User: The target is a WYL domain containing protein: MTSQRDMTSEDVLCDYDFPIAKRITCKDGFSLSVQATHGAYCLPRTNIGPWIKVEVGYPSSIPEFIMEFAEDQESPTDTVYPYVPIKLVEKLIQFHGGQSTNEQ

The starting binder is a nanobody, numbered sequentially along its chain: QVKLEESGGGLVQAGGSLRLSCAASGSTFNIGRMGWFRQAPGKEREFVADILTTKGPPYYADSVKGRFTIYRDNYKNTVYLQMNSLKPEDTAVYYCNARLRRQRYQYWGQGTQVTVSS

Modelled complex:
Amino acid sequence: MTSQRDMTSEDVLCDYDFPIAKRITCKDGFSLSVQATHGAYCLPRTNIGPWIKVEVGYPSSIPEFIMEFAEDQESPTDTVYPYVPIKLVEKLIQFHGGQSTNEQ
Amino acid sequence: QVKLEESGGGLVQAGGSLRLSCAASGSTFNIGRMGWFRQAPGKEREFVADILTTKGPPYYADSVKGRFTIYRDNYKNTVYLQMNSLKPEDTAVYYCNARLRRQRYQYWGQGTQVTVSS
């Protein structure tokens, strides 16, 4: 099944011209998109960090700690999470065993 | 399916004020956030401010906090940017932006020129 949130030519209607960060996969298999560019819901809204808030998107399952940030809490795996404090993202990643680097 | 039309740009002296307007038309039901970016010649487009269609505070770039205010009128599908205490550094083309709910689709207006003279 192709995710509706994949960046395809059909999904791009704007000047989204900065590199998209690869999905983060955690050691237990949980994965999520974390983006921080001037076009993403991050703070500061810049292409160069450090950032204090980031945009999370399309987690592979219902994400702990960040549901209050979902644009659509009824579709937790098919939505974005604007302006999530980066420390909560770090906590979420650690809750799932930390980022997997073995598949790089 | 979403059109954005900006207005309110112009020439103003430093210290002055302007109000930008952006009216959204078309299939506006799915807009999750509307806001403003700006681009000065030779520079990258930069974020200015945005506001949710739902609950939540507006967000501002640090360079405009305390001087600019974003607000919206949901009946008109219109977002406004009140710009006070303008500086020459605020000179740019200002673009309205709408981002779809749950998605990364974004719509852009054609831009309105703001020029702040010293």

All structures and binding changes here are computed predictions, not laboratory measurements. What does Arg104Leu + Tyr107Phe do to the binder?

Reply: It is predicted to weaken binding greatly. In the binder's CDR3 loop, Arg104 forms a salt bridge with target Glu55, hydrogen-bonds to target Ser33 and rests against target Tyr58, while Tyr107 has no consistent partner. The mutant cannot be placed reliably. Leucine's inability to make those polar bonds is the likely cause, though the two mutations are not separated.

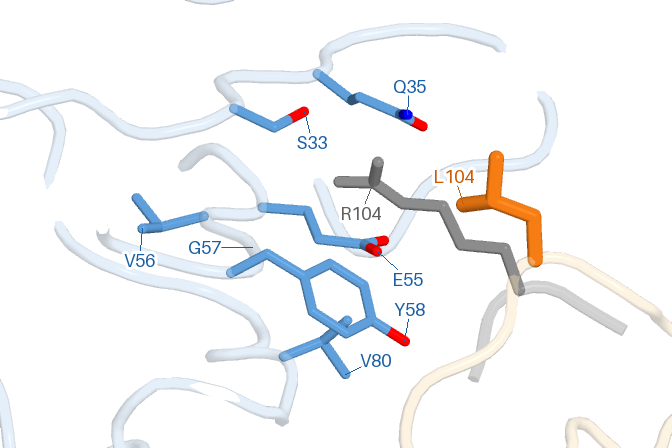
Arg104Leu near target Ser33, Glu55 and Tyr58, with the old side chain gray, the new one orange and target residues blue. Here and below, any dashes link polar atoms that lie close in one sampled model; the description keeps to bonds found in a majority of the models.

User: What about Arg33Lys in CDR1?

Reply: Predicted binding is essentially unchanged, so the starting design stays. Arg33 lies against target Tyr41 and Tyr83. Lysine keeps only the Tyr41 contact and puts its positive charge near target Arg45. Binder Leu52 now also meets target Tyr41, which may compensate.

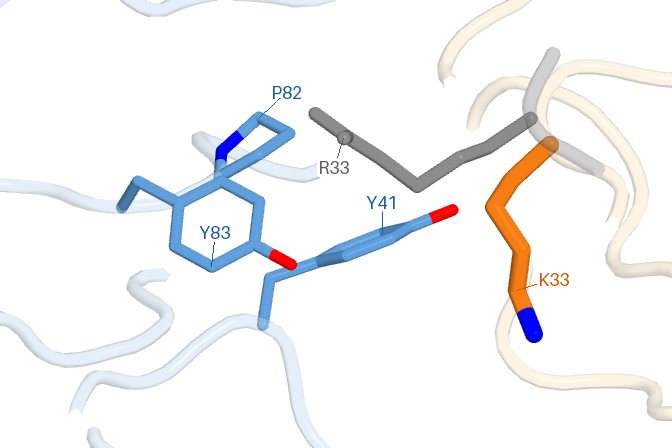
Arg33Lys beside target Tyr41, Pro82 and Tyr83.

User: How does Arg101Glu + Arg102Ile + Tyr105Asn + Gln106Ile fare?

Reply: This is a large predicted loss, with no dependable binding pose. The two CDR3 arginines engage an acidic target loop: Arg101 bonds to the backbone of its Glu71, and Arg102 pairs with its Asp72 and Asp78. Binder Tyr105 grazes target Leu13, and binder Gln106 bonds to the backbone of target Gly39. The acidic loop could repel a glutamate, but any of these mutations may contribute.

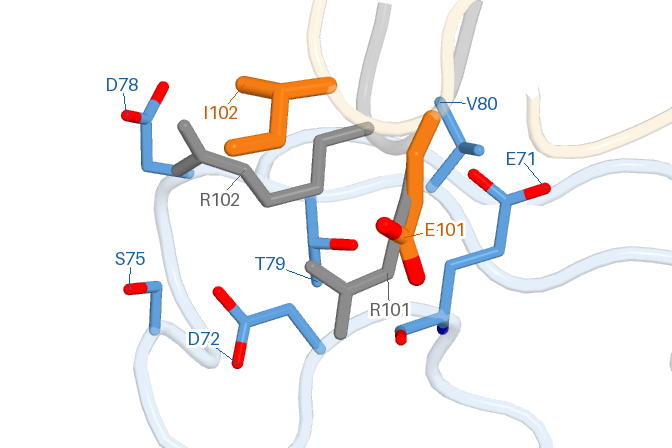
Arg102Ile and Arg101Glu, overlaid on the earlier pose, near target Glu71, Asp72 and Asp78.

User: And Pro58Ile in CDR2?

Reply: It is expected to help, and this mutant becomes the running best. Neither proline nor isoleucine touches the target consistently, so contacts do not explain the gain.

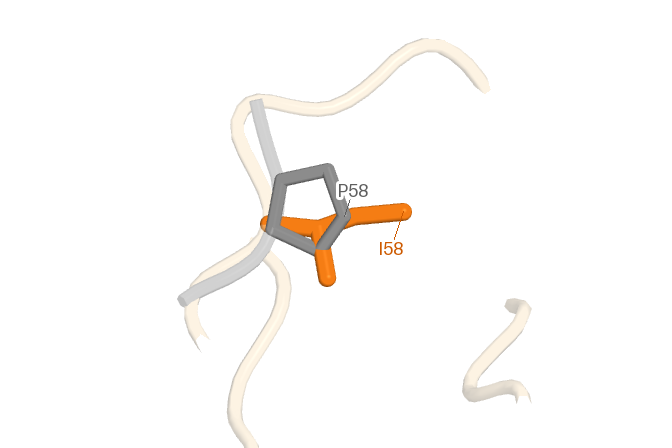
Pro58Ile, with no target residue near enough to draw.

User: What happens when Gln103Arg is added?

Reply: Predicted binding is improved, and Arg103 joins Ile58 in the running best. The CDR3 glutamine only brushes target Tyr58, whereas arginine reaches target Asp78, forming a salt bridge and a hydrogen bond to its backbone. That charge pairing apparently outweighs the loss of the bond between binder Gln106 and target Gly39.

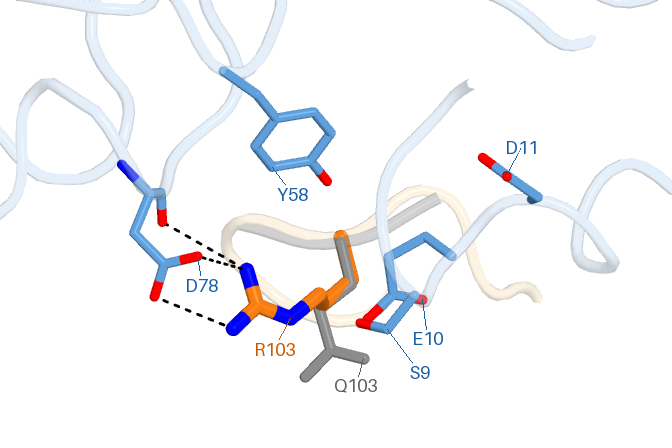
Gln103Arg with target Tyr58 and Asp78.

User: What comes of Arg33Gln + Thr54Leu + Arg102Gly + Tyr105Glu?

Reply: It is expected to make little difference and is not kept. Gln33 holds on to target Tyr41 but not Tyr83, binder position 54 stays off the interface, and Glu105 gives up tyrosine's contact with target Leu13. Gly102 loses arginine's salt bridges, yet its backbone still bonds to target Tyr58 and Glu71. The pose shifts, bringing binder Leu52 to target Pro82 and binder Gln106 to target Phe18 and Gly39, perhaps balancing the losses.

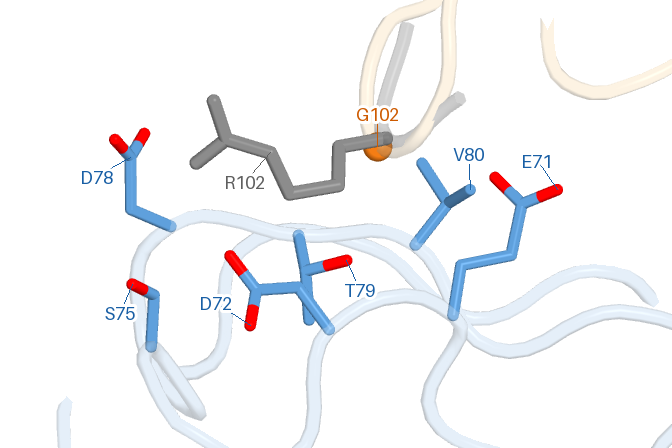
Arg102Gly beside target Glu71, Asp72, Asp78 and Thr79.

User: How about Leu100Asn + Arg101Tyr + Tyr105Phe + Gln106Lys, all in CDR3?

Reply: This mutant is expected to be a much weaker binder. In the running best, Arg101 pairs with target Asp72 and Tyr105 leans on target Leu13, while binder Leu100 and Gln106 make only glancing contact. Tyrosine cannot keep that salt bridge, but without a trustworthy pose the cause remains unclear.

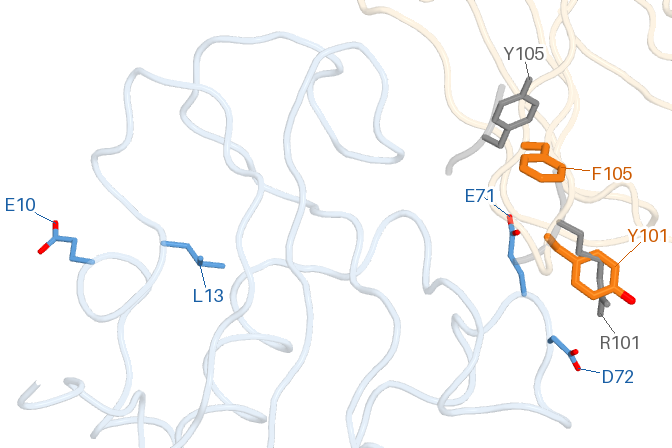
Arg101Tyr and Tyr105Phe with target Leu13, Glu71 and Asp72.

User: What does Arg33Ile + Tyr59Met + Arg99Tyr + Arg102Leu do?

Reply: Predicted binding is sharply reduced, and no reliable complex emerges. Binder Arg33 and Tyr59 normally touch target Tyr83, and binder Arg102 pairs with the acidic loop. Arg99 in CDR3 links target Gly39, Tyr41 and Glu55 through a hydrogen bond, packing and a salt bridge, respectively. Losing its charge beside Glu55 is a plausible cause, though not an isolated one.

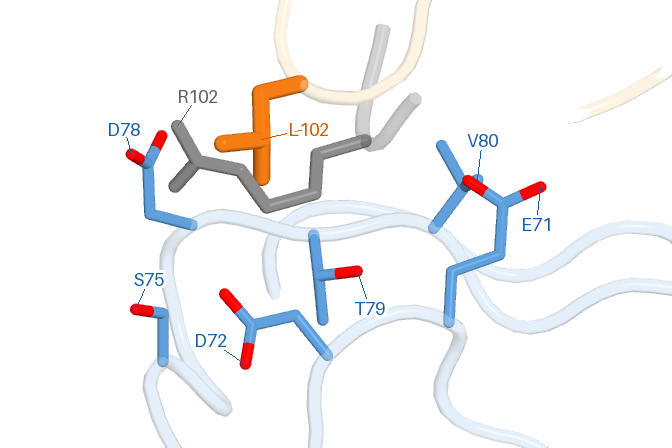
Arg102Leu, overlaid on the earlier pose, near target Asp72, Asp78 and Thr79.

User: And Arg33Asn + Gln106His?

Reply: The pair is predicted to strengthen binding, and both enter the running best. Asn33 lets go of target Tyr83 but stays against target Tyr41, now hydrogen-bonding to it. Where Gln106 only skimmed the surface, His106 nestles against target Asp15, Phe18 and Gly39, with hydrogen bonds to Asp15 and Gly39. Binder Trp108 also gains target Asp17 and Phe18, and binder Leu52 gains target Tyr41. A short amide and a polar ring seem to suit these sites, but neither earns the credit alone.

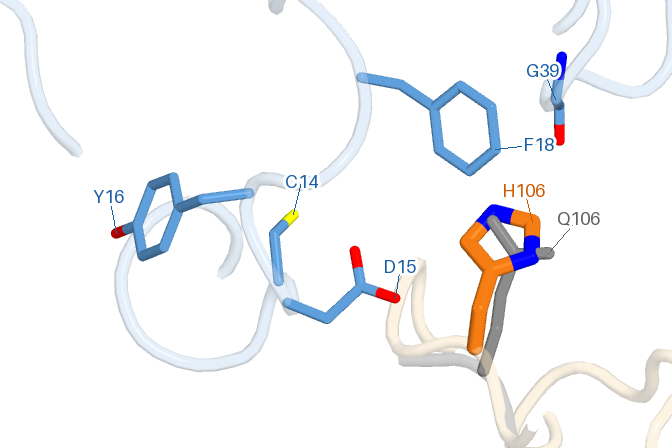
Gln106His among target Asp15, Phe18 and Gly39.

User: What follows from Leu52Ser + Arg101His + Arg102Thr + Arg103Ser?

Reply: It is expected to hurt. In CDR2, the small Ser52 loses leucine's contacts with target Tyr41 and Tyr83. In CDR3, His101 meets target Glu71, Thr102 keeps the backbone bonds, and Ser103 hardly reaches the target. None preserves the arginines' salt bridges to target Asp72 and Asp78, so lost charge pairing and lost hydrophobic contact may both matter.

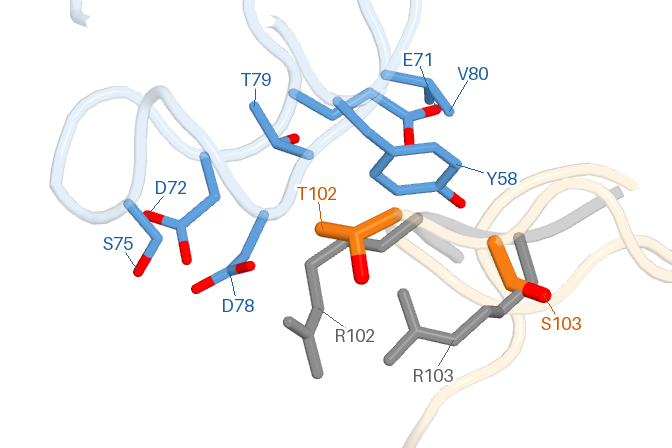
Arg102Thr and Arg103Ser near target Tyr58, Glu71, Asp72 and Asp78.

User: What about Arg103His alone?

Reply: That is a predicted loss. Histidine still touches target Leu13 but loses both of arginine's bonds to target Asp78, probably because it is shorter and mostly uncharged. The salt bridge from binder Arg101 to target Asp72 also disappears.

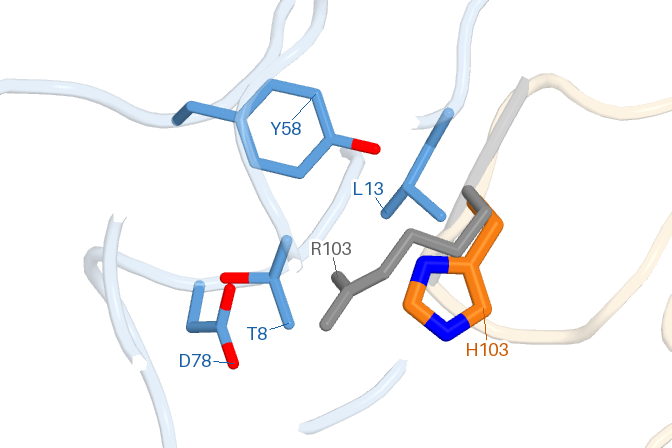
Arg103His with target Leu13, Tyr58 and Asp78.

User: How does Arg99Lys + Arg104Asn compare with the running best?

Reply: Predicted binding is far weaker, and the mutant's placement is uncertain. Both arginines pair with target Glu55, with Arg99 also bonding to target Gly39 and Arg104 to target Ser33. Lysine keeps the charge without arginine's broad hydrogen-bonding group, and asparagine is short and neutral. This suggests that the site needs at least one of these arginines.

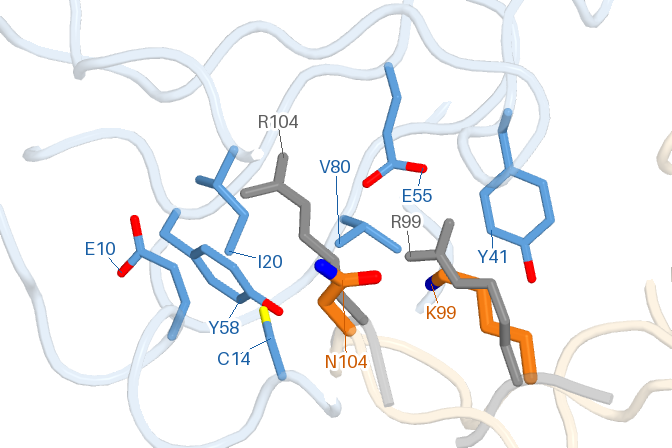
Arg104Asn and Arg99Lys, overlaid on the earlier pose, near target Tyr41, Glu55 and Tyr58.

User: And Arg103Ser by itself?

Reply: It is predicted to weaken binding. Serine gives up target Asp78 and merely grazes target Tyr58 and Val80. Binder Arg101 and Trp108 also lose their bonds to target Asp72 and Asp17, respectively. Glutamine, histidine and serine all trail arginine here, which points to a need for a long, positive side chain.

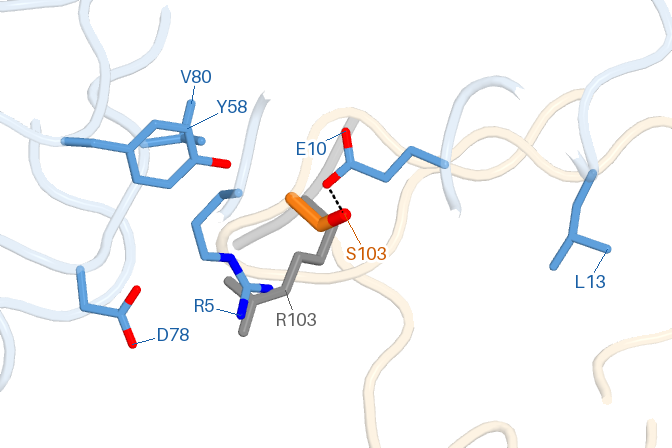
Arg103Ser with target Tyr58, Asp78 and Val80.

User: What is the effect of Asp50Gly + Arg101His + Arg103Leu + Tyr105Met?

Reply: It is expected to hurt badly, leaving no credible pose. Asp50 in CDR2 forms a salt bridge with target Arg45 and a hydrogen bond with target Tyr83, which glycine has no side chain to replace. The mutant also removes the arginines facing target Asp72 and Asp78 and the tyrosine against target Asp15. The damage may be cumulative.

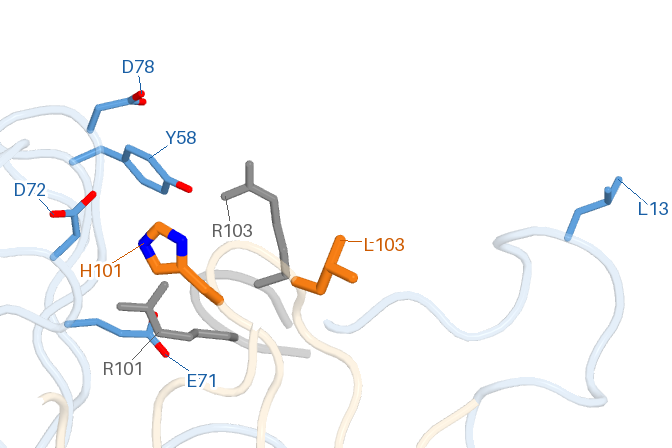
Arg101His and Arg103Leu near target Glu71, Asp72 and Asp78.

User: What about Arg101Lys + Tyr105Ile?

Reply: Predicted binding stays about level, so the running best stands. Lys101 loses the salt bridge to target Asp72 and only brushes target Glu71, while Ile105 trades target Asp15 for target Leu13 and Cys14. Binder Arg103 and His106 lose hydrogen bonds to the target backbone. Either the new hydrophobic contact compensates, or the lost bonds matter little.

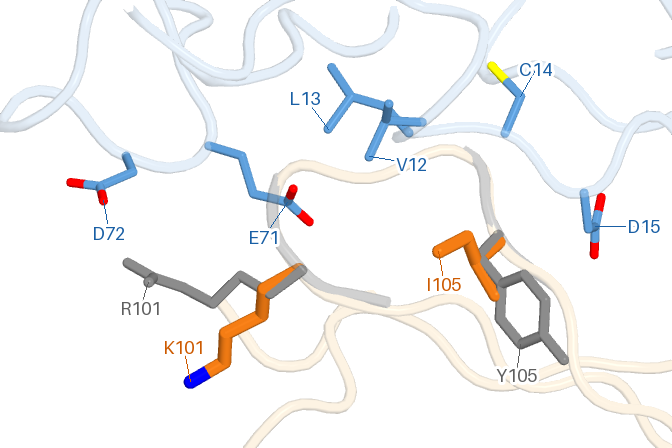
Tyr105Ile and Arg101Lys with target Leu13, Cys14, Glu71 and Asp72.

User: How does Ile31Leu + Thr53Leu + Arg101Ile + Arg102Gly fare?

Reply: It is a predicted gain, and all four mutations pass into the running best. Positions 31 in CDR1 and 53 in CDR2 have no lasting target contact before or after. Ile101 rests on target Glu71, Gly102 keeps the backbone bonds to target Tyr58 and Glu71, and binder Leu52 gains target Pro82. Both arginines' salt bridges vanish, so they appear dispensable here. Glycine may let the loop settle more easily, but no mutation is isolated.

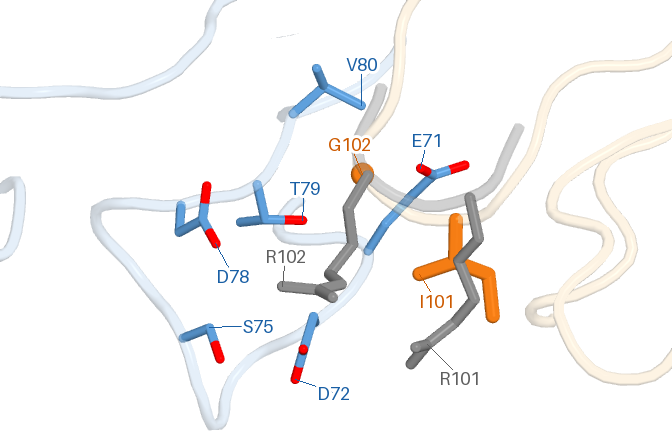
Arg102Gly and Arg101Ile beside target Glu71, Asp72 and Asp78.

User: And Gly32Ala + Asp50Tyr + Tyr59Phe + Tyr105Phe?

Reply: Predicted binding falls steeply, and the mutant has no convincing pose. A bulky, neutral tyrosine cannot reproduce the salt bridge from binder Asp50 to target Arg45, which makes it a likely culprit. The subtler mutations could also count: Gly32 sits at the edge of target Tyr41 and Glu71, Tyr59 covers target Leu43 and Tyr83, and Tyr105 touches target Leu13.

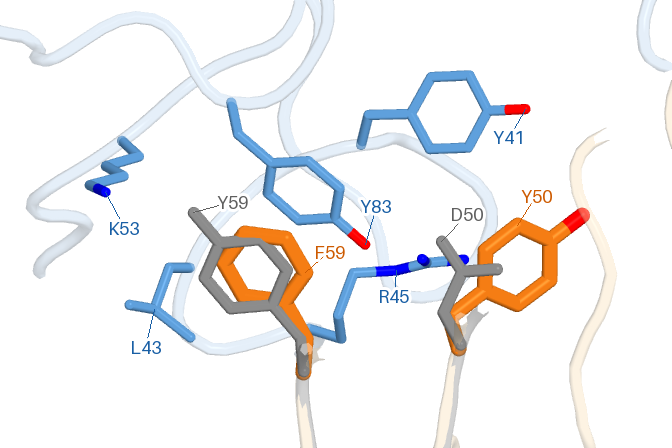
Tyr59Phe and Asp50Tyr, overlaid on the earlier pose, near target Leu43, Arg45 and Tyr83.

User: What does Gly102Met do?

Reply: This mutant is expected to be a weaker binder. Methionine keeps glycine's backbone bonds and adds contact with target Asp72, Asp78 and Thr79. Those contacts may be unfavorable, since a nonpolar side chain covers acidic groups without pairing with their charge as arginine can.

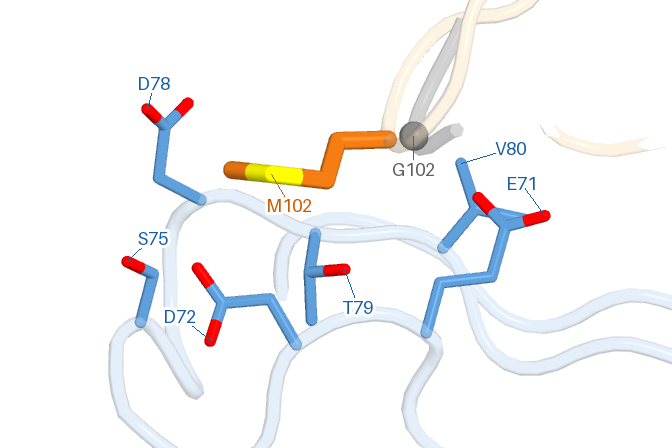
Gly102Met against target Asp72, Asp78 and Thr79.

User: Which design is best overall, and what does this target want from a binder?

Reply: The best carries Ile31Leu + Arg33Asn + Thr53Leu + Pro58Ile + Arg101Ile + Arg102Gly + Gln103Arg + Gln106His. Its interface is modelled with confidence, and its predicted binding is far stronger than the starting design's.

Its sequence is: QVKLEESGGGLVQAGGSLRLSCAASGSTFNLGNMGWFRQAPGKEREFVADILLTKGPIYYADSVKGRFTIYRDNYKNTVYLQMNSLKPEDTAVYYCNARLIGRRYHYWGQGTQVTVSS

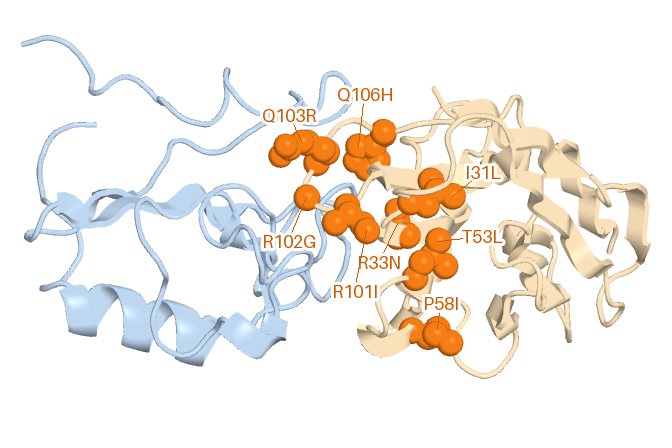
The whole final complex, with the target pale blue, the binder pale orange and side chains that differ from the start as orange spheres.

The predictions favor precisely placed charges on the binder: Arg99 and Arg104 at target Glu55, Arg103 at target Asp78, and Asp50 at target Arg45. Single mutations support Arg103, while the others are inferred from combined mutants. Around these anchors, they favor a short polar Asn33 at target Tyr41, a His106 ring at target Phe18 and Gly39, and hydrophobic contact from Leu52 and Tyr59 around target Tyr83. The binder's framework adds contacts with target Phe18, His38 and Arg45.

Binder position 102 bonds to target Tyr58 and Glu71 through its backbone, so glycine suffices, and position 101 need not be charged. Isoleucine is preferred over proline at binder position 58, for reasons the contacts do not reveal. The predictions argue against replacing the charged anchors, or putting a large nonpolar side chain at position 102 just to add contact with the acidic loop.